# Designing a minibinder against 2-hydroxychromene-2-carboxylate isomerase

The target was 2-hydroxychromene-2-carboxylate isomerase, an enzyme of bacterial naphthalene breakdown.

Target sequence: MSGTARGRRRTRRPPRFYFSLRSPYSWLAYRDLIAHHPRLAAALEWVPFFEPDELSRKLLDEAGGSFPYTPMSPEKHRYILQDVRRLAAERGLSLSWPVDREPVWEVPHLGYLAAARHGMGPEYIALAARARWELGQDICDRSVIGSIGARLGLDGEELASASDDPELRAEGVRVLLEIQRDGVFGVPFFVDHYDKYWGVDRLPAFVAALTGRSPELAEPPADPEVALTEPERSVDDGHAGGCG

The starting design was a helical minibinder of 94 residues: GLTPREEISELQVTLAHLKRQDPTPRDLRRLADDIAALARRLVEDGSPELLPVEEAVVDLFRPLARAAEARGFPRLAREVRALRDRAERAVRAR

Backbone model:
Amino acid sequence: MSGTARGRRRTRRPPRFYFSLRSPYSWLAYRDLIAHHPRLAAALEWVPFFEPDELSRKLLDEAGGSFPYTPMSPEKHRYILQDVRRLAAERGLSLSWPVDREPVWEVPHLGYLAAARHGMGPEYIALAARARWELGQDICDRSVIGSIGARLGLDGEELASASDDPELRAEGVRVLLEIQRDGVFGVPFFVDHYDKYWGVDRLPAFVAALTGRSPELAEPPADPEVALTEPERSVDDGHAGGCG
Amino acid sequence: GLTPREEISELQVTLAHLKRQDPTPRDLRRLADDIAALARRLVEDGSPELLPVEEAVVDLFRPLARAAEARGFPRLAREVRALRDRAERAVRAR
């Protein structure tokens, strides 16, 4: 049985998608993945990127880590409002801009980690992303997260109070440490082996490179509608993720 | 134009930006006036679906008043809290 010791794998760490439930560009990338690249989406490792609250920031600092925060200027934010509106319209997506009232991003993201432990990570993201970006709901409201949990057939209270669970909070800190070690500084962010792609408009390049190396991840010949959803601009440093 | 939800987001980013830029009382007062103007426009619109947005606008006065207090502008902070109280009453009256 030759050639399989190292070549048993020649496998790499799975390709990765770093996302934030906060970010509109992560939402757009997510929708593109689900709509146009479901085989690839199922093969990705999904990594939640979120700004830590005071407790998680302290735990992160104590572990020698940090979070790549970039302040948002009013001029850039105004551009993003216009750009996201256009990109959503090009995709036929409903957009209702969320109102954040002193958000705590552990609430939705540790809720995600809890759902993922039950094998419901993808379904949770679908409901949370819709809640925030299409319905304009406050996903940092524990009752919203609890309702999502119940709709998934999970314990809604477990998900709603995930940020109070010390084990899940420690897991969240480990995720943030991993993000830092991976050199990820914003979202949406895609990684395959050595290759890094930042921004929703980089998704086509990431897909092309990945399916070139792994043809089984490619979809059947493209639906004519795919051309209508092609991204028009790159995303620089995570939208709103840097907003104080 | 921006939707009301987008206007709130813009005001929030402006406040965060001002807090990093060593704001003057005039800078913060201008923002207070912008928040108050939005609140008035939403109340005059009166649409039931805007009520949560109106409440969010009223809430914006709180972090603004805290920013004024933190910068040593207590007179401005009191004026901002008075604006909040007026806006809150207007929302409740609809």
């Amino acid at each position: 049985m030759s050639g399989t010791a190292r070549g048993r794998r020649r496998t790499r760490r799975p390709p990765r998608f770093y996302f934030s439930l906060r970010s509109p560009y992560s939402w757009l990338a997510y929708r593109d993945l689900i709509a146009h690249h479901p085989r690839l989406a199922a093969a990705l490792e999904w990594v939640p990127f979120f700004e830590p609250d005071e407790l998680s920031r302290k735990l992160l600092d104590e572990a020698g880590g940090s979070f790549p925060y970039t302040p948002m200027s009013p001029e850039k934010h105004r551009y993003i409002l216009q750009d996201v509106r256009r990109l959503a319209a090009e995709r036929g997506l409903s957009l209702s801009w969320p109102v954040d009232r002193e958000p705590v991003w552990e609430v939705p993201h540790l809720g995600y980690l809890a759902a993922a432990r039950h094998g419901m990570g993808p379904e949770y993201i679908a409901l949370a992303a819709r809640a925030r970006w299409e319905l304009g709901q406050d996903i940092c409201d524990r009752s919203v997260i609890g309702s999502i949990g119940a709709r998934l057939g999970l314990d809604g209270e477990e998900l709603a109070s995930a940020s109070d669970d010390p084990e899940l909070r420690a897991e969240g800190v480990r995720v943030l440490l991993e993000i830092q070690r991976d050199g990820v500084f914003g979202v949406p962010f895609f990684v395959d082996h050595y290759d890094k792609y930042w921004g929703v408009d980089r998704l086509p390049a990431f897909v092309a490179a990945l399916t070139g190396r792994s043809p089984e991840l490619a979809e059947p010949p493209a639906d004519p509608e795919v051309a209508l959803t092609e991204p028009e601009r790159s995303v620089d440093d995570g939208h709103a993720g840097g907003c104080g | 134009g921006l939707t009301p939800r987008e206007e709130i987001s813009e005001l929030q980013v402006t406040l965060a930006h001002l807090k990093r830029q060593d704001p003057t009382p005039r800078d913060l007062r201008r923002l207070a006036d912008d928040i108050a103007a939005l609140a008035r426009r939403l109340v005059e619109d009166g649409s039931p679906e805007l009520l949560p947005v109106e409440e969010a606008v009223v809430d914006l006065f709180r972090p603004l008043a805290r920013a004024a207090e933190a910068r040593g502008f207590p007179r401005l902070a009191r004026e901002v809290r008075a604006l909040r109280d007026r806006a809150e009453r207007a929302v409740r009256a609809r």

The site on the target combined a helix, bearing P74, H77, R78, L81 and R85, with loop segments at P71 to S73, S96 to R101, and G136. The binder laid helix 1 across this surface, while its helix 3 reached target R101 and E102.

All structures were computed, as was every verdict on whether an edit helped, hurt or left binding unchanged; nothing was measured. Each step edited the binder and was compared with the incumbent, the best design up to that point.

## Step 1: R5→L and V13→L

With R5→L and V13→L together, the design ranked far worse than the start. Both positions lay on helix 1. Binder R5 had hydrogen-bonded to the backbone of target W97 and G136 while lying against W97 and V99, and binder V13 had rested on target M72 and H77. The variant could not be placed reliably on the target, so its contacts offered no explanation, and neither leucine could be blamed alone.

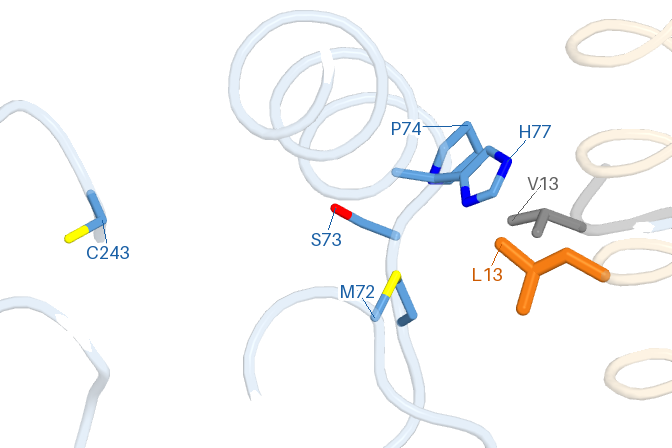
V13→L near target M72, S73, P74 and H77, with the old side chain in gray, the new one in orange and the target's residues in blue. These views use one predicted model apiece and draw its polar contacts as dashes; some don't hold up in repeat predictions, and the text doesn't count them.

## Step 2: V13→I and R20→N

The pairing of V13→I and R20→N ranked worse. Isoleucine kept valine's contacts with target M72 and H77. Farther along helix 1, R20 had leaned on target P71 and hydrogen-bonded to the M72 backbone, and the shorter asparagine did neither. Binder A56 picked up a contact with target V99. The lost reach at position 20 seemed the likelier cause, although isoleucine was never tested alone.

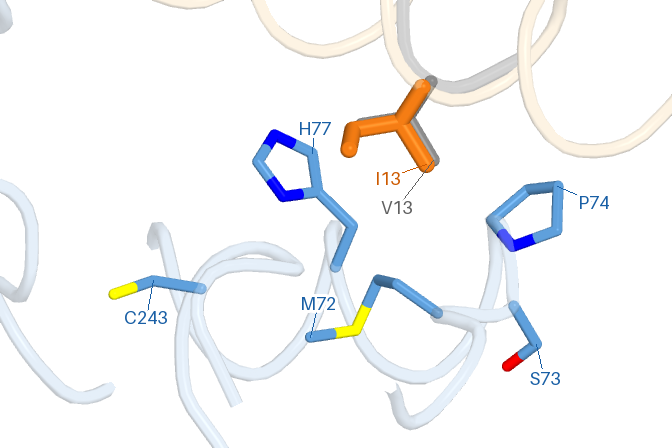
V13→I beside target M72, S73, P74 and H77.

## Step 3: S9→N

On its own, S9→N ranked far worse. Binder S9, on helix 1, had hydrogen-bonded to target H77 and W97. Asparagine kept those bonds and also pressed against both residues, but binder R5 lost its bond to the W97 backbone. The larger side chain probably crowded a space suited to serine and disturbed the neighboring contacts.

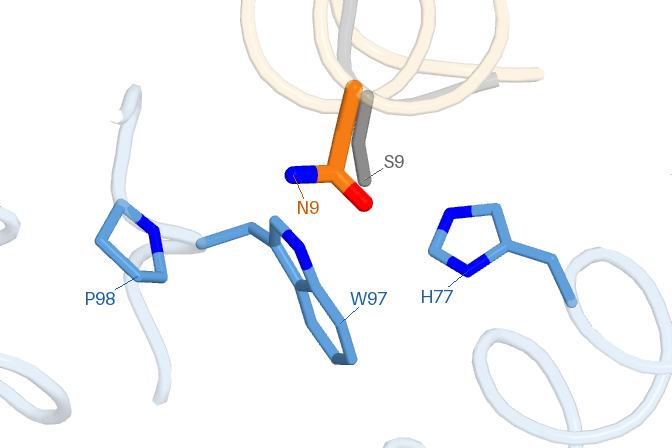
S9→N among target H77, W97 and P98.

## Step 4: R66→F

R66→F ranked about level with the incumbent and was not kept. The arginine, on helix 3, had formed a salt bridge with target E102, whereas phenylalanine found no lasting partner. That bridge apparently contributed little, as is common for charge pairs exposed to water.

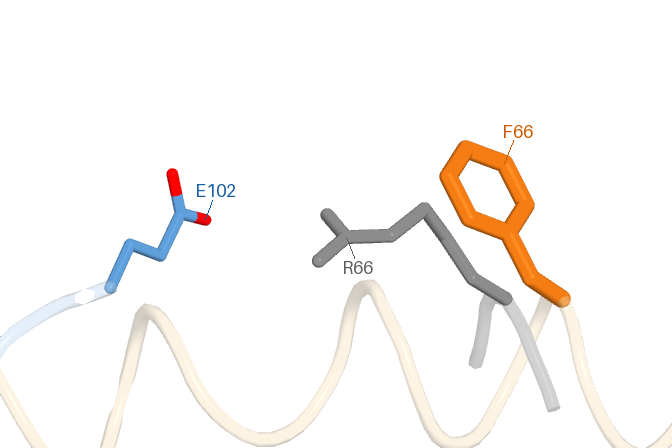
R66→F with target E102.

## Step 5: E6→V and I8→N

Combining E6→V with I8→N gave a design that ranked worse. On helix 1, E6 had lain against target L81 and W97 and paired its charge with R85; valine retained only L81. Binder I8 had made a nonpolar contact with target V99, while asparagine merely grazed V99 and D100. Both edits thinned the interface, and either could have caused the drop.

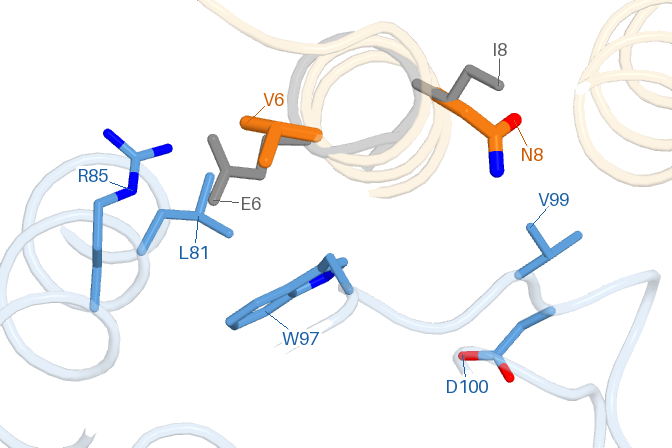
E6→V and I8→N near target L81, R85, W97, V99 and D100.

## Step 6: E10→L

The single edit E10→L ranked better and became the incumbent. The glutamate on helix 1 had rested against target R78 and formed a salt bridge with it. Leucine instead settled against target P74 and H77, and binder L2 gained a contact with target L81. Covering the proline and histidine rings with a nonpolar side chain was apparently worth more than the charge pair.

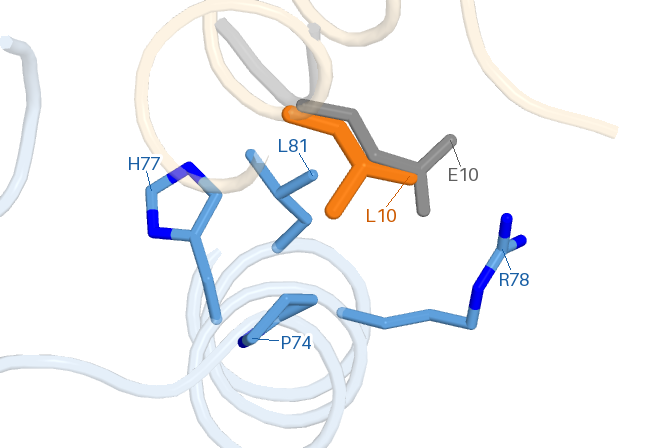
E10→L beside target P74, H77, R78 and L81.

## Step 7: L2→F and E6→L

Made on the new incumbent, L2→F plus E6→L ranked worse. In the binder's N-terminal loop, phenylalanine kept leucine's contact with target L81 and added R78. L6 still met target L81 and W97 but could not form the salt bridge to R85, which also lost its hydrogen bond from the backbone of binder G1. As in step 5, the decline coincided with removal of E6, suggesting that R85 favored an acidic partner, though both steps included a second edit.

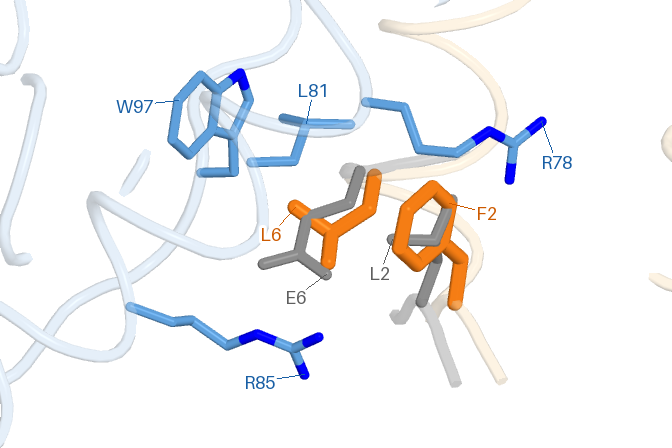
L2→F and E6→L near target R78, L81, R85 and W97.

## Step 8: R5→F and E55→H

R5→F with E55→H ranked about the same, so the incumbent stayed. Phenylalanine preserved the contacts with target W97 and V99 but gave up arginine's hydrogen bonds to the W97 and G136 backbone. Binder G1 also lost its bond to target R85. On helix 3, H55 lay against target R101, which E55 had only brushed. An aromatic ring may have been an adequate substitute at position 5, or the histidine may have offset a loss.

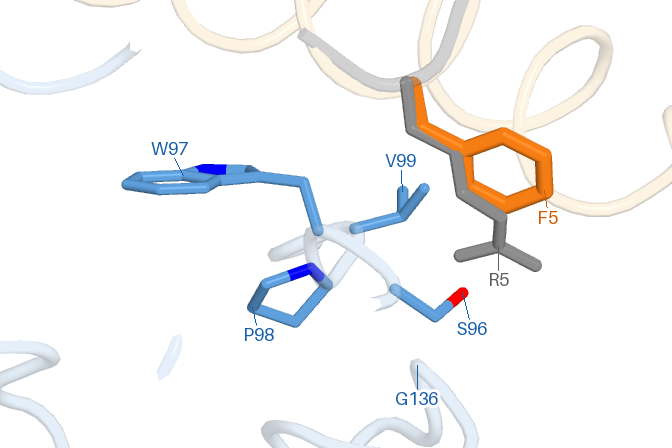
R5→F near target S96, W97, P98, V99 and G136.

## Step 9: L10→G and A16→V

The variant carrying L10→G and A16→V ranked worse. Leucine had covered target P74 and H77, while glycine hardly reached H77. Binder L2 lost target L81, and binder R20 lost its bond to the target M72 backbone. Position 16, also on helix 1, had no consistent contact before or after. Glycine was the likelier cause, since it removed a nonpolar contact and tends to destabilize helices.

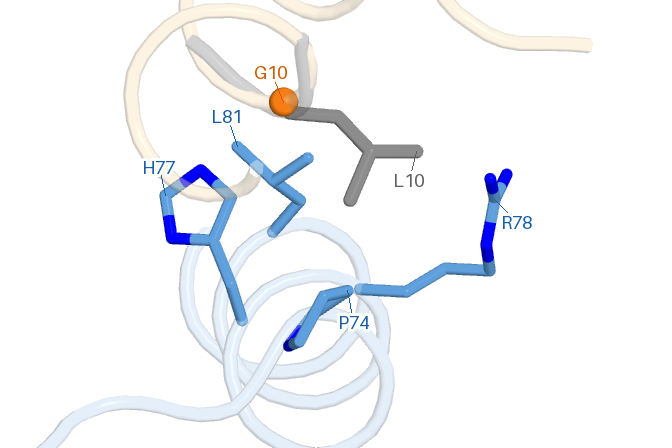
L10→G beside target P74, H77, R78 and L81.

## Step 10: S9→L

S9→L left the design ranking far worse. Leucine replaced serine's hydrogen bonds to target H77 and W97 with nonpolar contacts to L81 and W97. Binder L10 shifted from target P74 toward R78 and L81, binder V13 lost target M72, and binder L2 lost target L81. With a polar and a nonpolar replacement both faring badly, the simplest inference was that extra bulk here unseated helix 1.

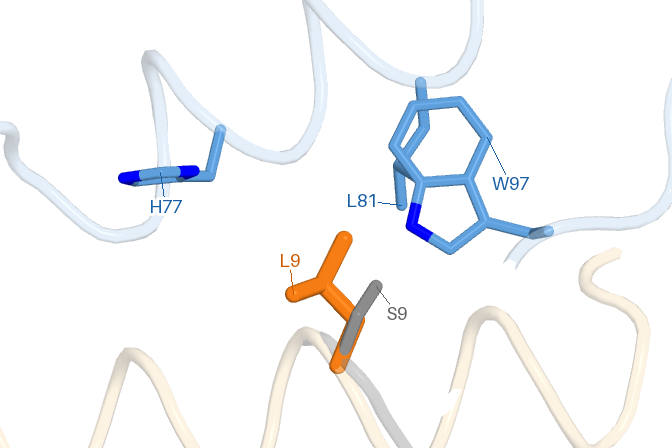
S9→L among target H77, L81 and W97.

## Step 11: G1→E

The ranking was essentially unchanged by G1→E, which was not adopted. The binder's first residue hydrogen-bonded to target R85 through its backbone in both versions. The added acid made no contact of its own, which probably explained the indifference.

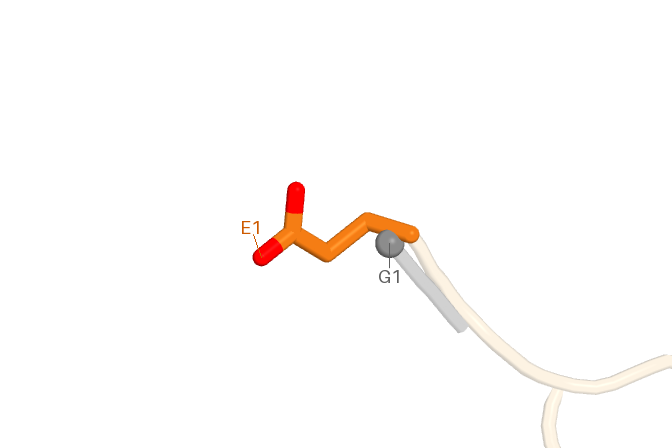
G1→E, with no target residue close enough to be drawn.

## Step 12: Q12→L

After Q12→L the design ranked on a par with the incumbent, which remained in place. Glutamine, on helix 1, had hydrogen-bonded to the backbone of target D100. Leucine only skimmed that residue, and binder R5 lost its contact with target V99. The hydrogen bond therefore appeared dispensable.

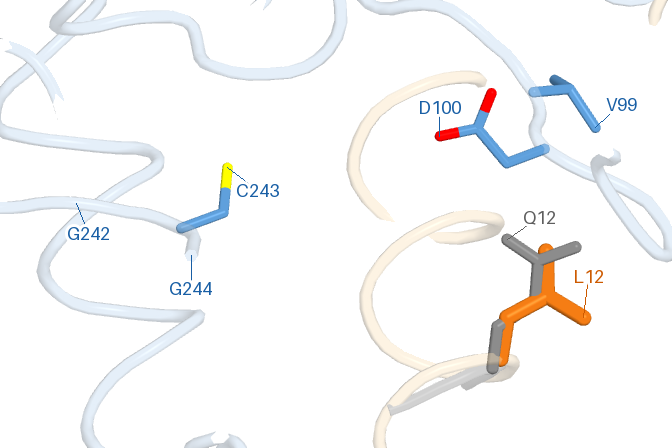
Q12→L near target V99, D100, G242, C243 and G244.

## Step 13: H17→W and P23→A

Together, H17→W and P23→A ranked better, and both were carried forward. On helix 1, histidine had touched only target P74, whereas tryptophan spread across P71, M72, S73 and P74. Binder T14 also came against target P74, although binder R20 lost its bond to the M72 backbone. Position 23, in a binder loop, stayed out of the interface. The broad indole ring covering this proline-flanked stretch was the plausible source of the gain, but an indirect effect of A23 could not be excluded.

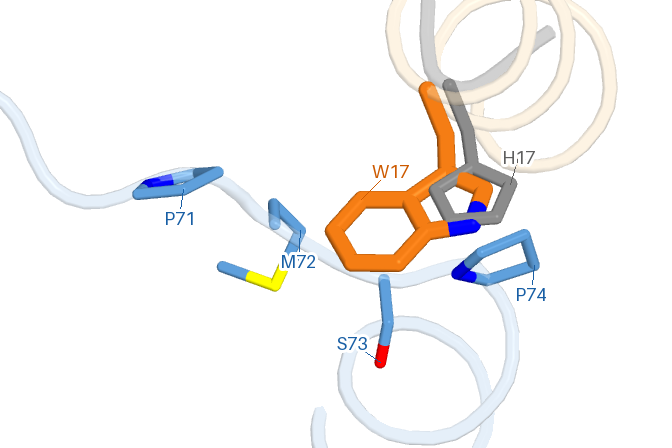
H17→W against target P71, M72, S73 and P74.

## Step 14: R20→A and D59→T

Against the updated incumbent, R20→A with D59→T ranked worse. Alanine still touched target P71, as arginine had. On helix 3, threonine abolished the salt bridge between D59 and target R101. Binder I8, S9 and L10 gained contacts with target V99, W97 and R78, respectively, without rescuing the design. The missing bridge was the clearest loss, though the smaller side chain at position 20 may also have mattered.

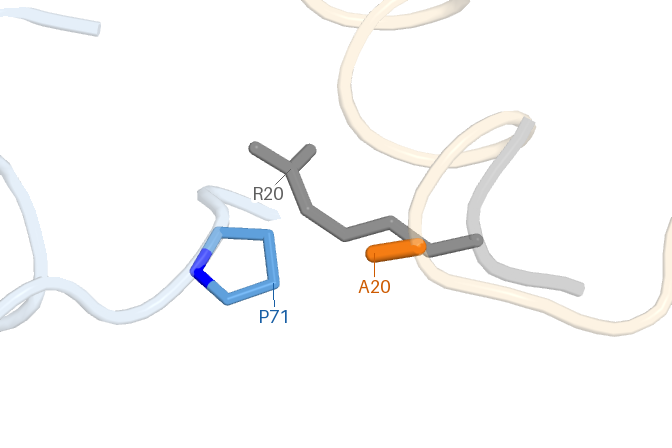
R20→A beside target P71.

## Step 15: E54→M and D59→T

When E54→M accompanied D59→T, the design ranked worse. Neither glutamate nor methionine at position 54, on helix 3, held a contact with the target. Threonine again removed the bridge to target R101, and binder I8 and S9 again gained contacts with target V99 and W97. Two declines sharing D59→T pointed to that bridge as useful, without isolating it.

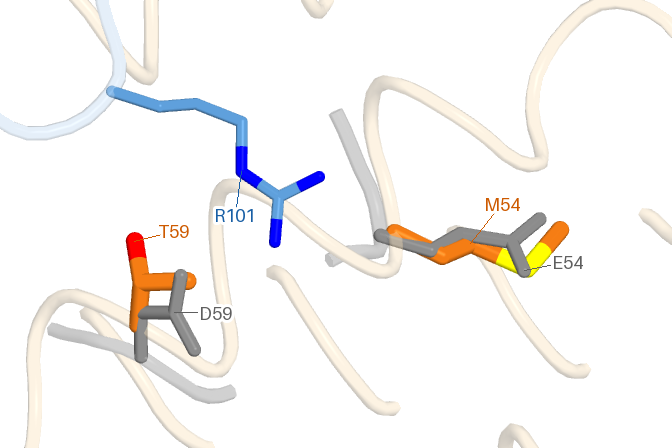
E54→M and D59→T with target R101.

## Step 16: Q12→P and R20→S

Q12→P alongside R20→S ranked worse. Proline lost the hydrogen bond to the target D100 backbone, while serine kept the contact with target P71. Binder L10 moved from target P74 to R78; binder A56 met target V99, and binder R62 formed a salt bridge with target E102. Since leucine had shed the D100 bond harmlessly, distortion of helix 1 by proline or the shortening of R20 was the more plausible explanation.

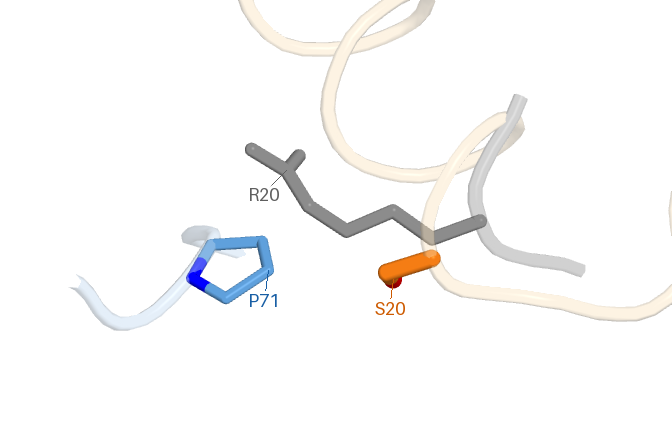
R20→S beside target P71.

## The resulting design

The best design came from step 13 and carried E10→L, H17→W and P23→A. It ranked far better than the start, and its interface was predicted with confidence.

Final sequence: GLTPREEISLLQVTLAWLKRQDATPRDLRRLADDIAALARRLVEDGSPELLPVEEAVVDLFRPLARAAEARGFPRLAREVRALRDRAERAVRAR

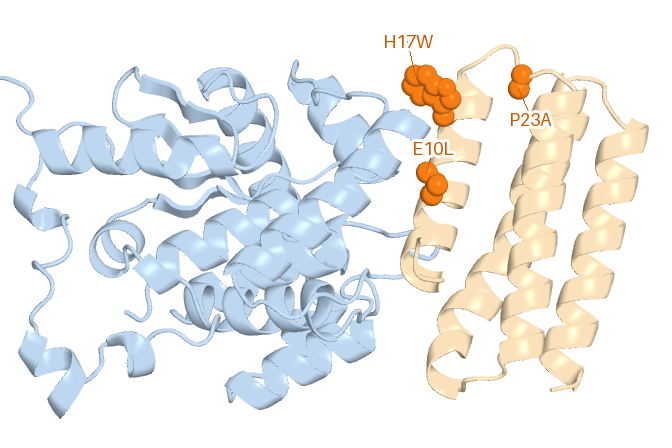
The whole final complex, with the target in pale blue, the binder in pale orange and the side chains that differ from the start as orange spheres.

## What the target wanted from a binder

The predictions favored a closely seated helix 1 with nonpolar cover for the target surface from P71 to H77. Binder L10 lay on target P74 and H77, and W17 spanned P71 to P74, supported by V13 and T14. Binder position 9 called for a small serine hydrogen-bonded to target H77. Position 5 supplied a large side chain over target W97 and V99, with arginine retained and phenylalanine tolerated in one paired edit.

The charge pairs that seemed worth keeping were binder E6 with target R85 and binder D59 with target R101, which binder E55 also bridged in the final model. Keeping R20 by target P71 looked prudent too. All three inferences rested on paired edits. Binder positions 1, 12 and 66 accepted the glutamate, leucine and phenylalanine tried there, respectively, with little predicted effect.

Above all, the predictions argued against added bulk at binder position 9. More tentatively, they disfavored glycine or proline within helix 1, the loss of either E6 or D59, and the combination of leucines at positions 5 and 13.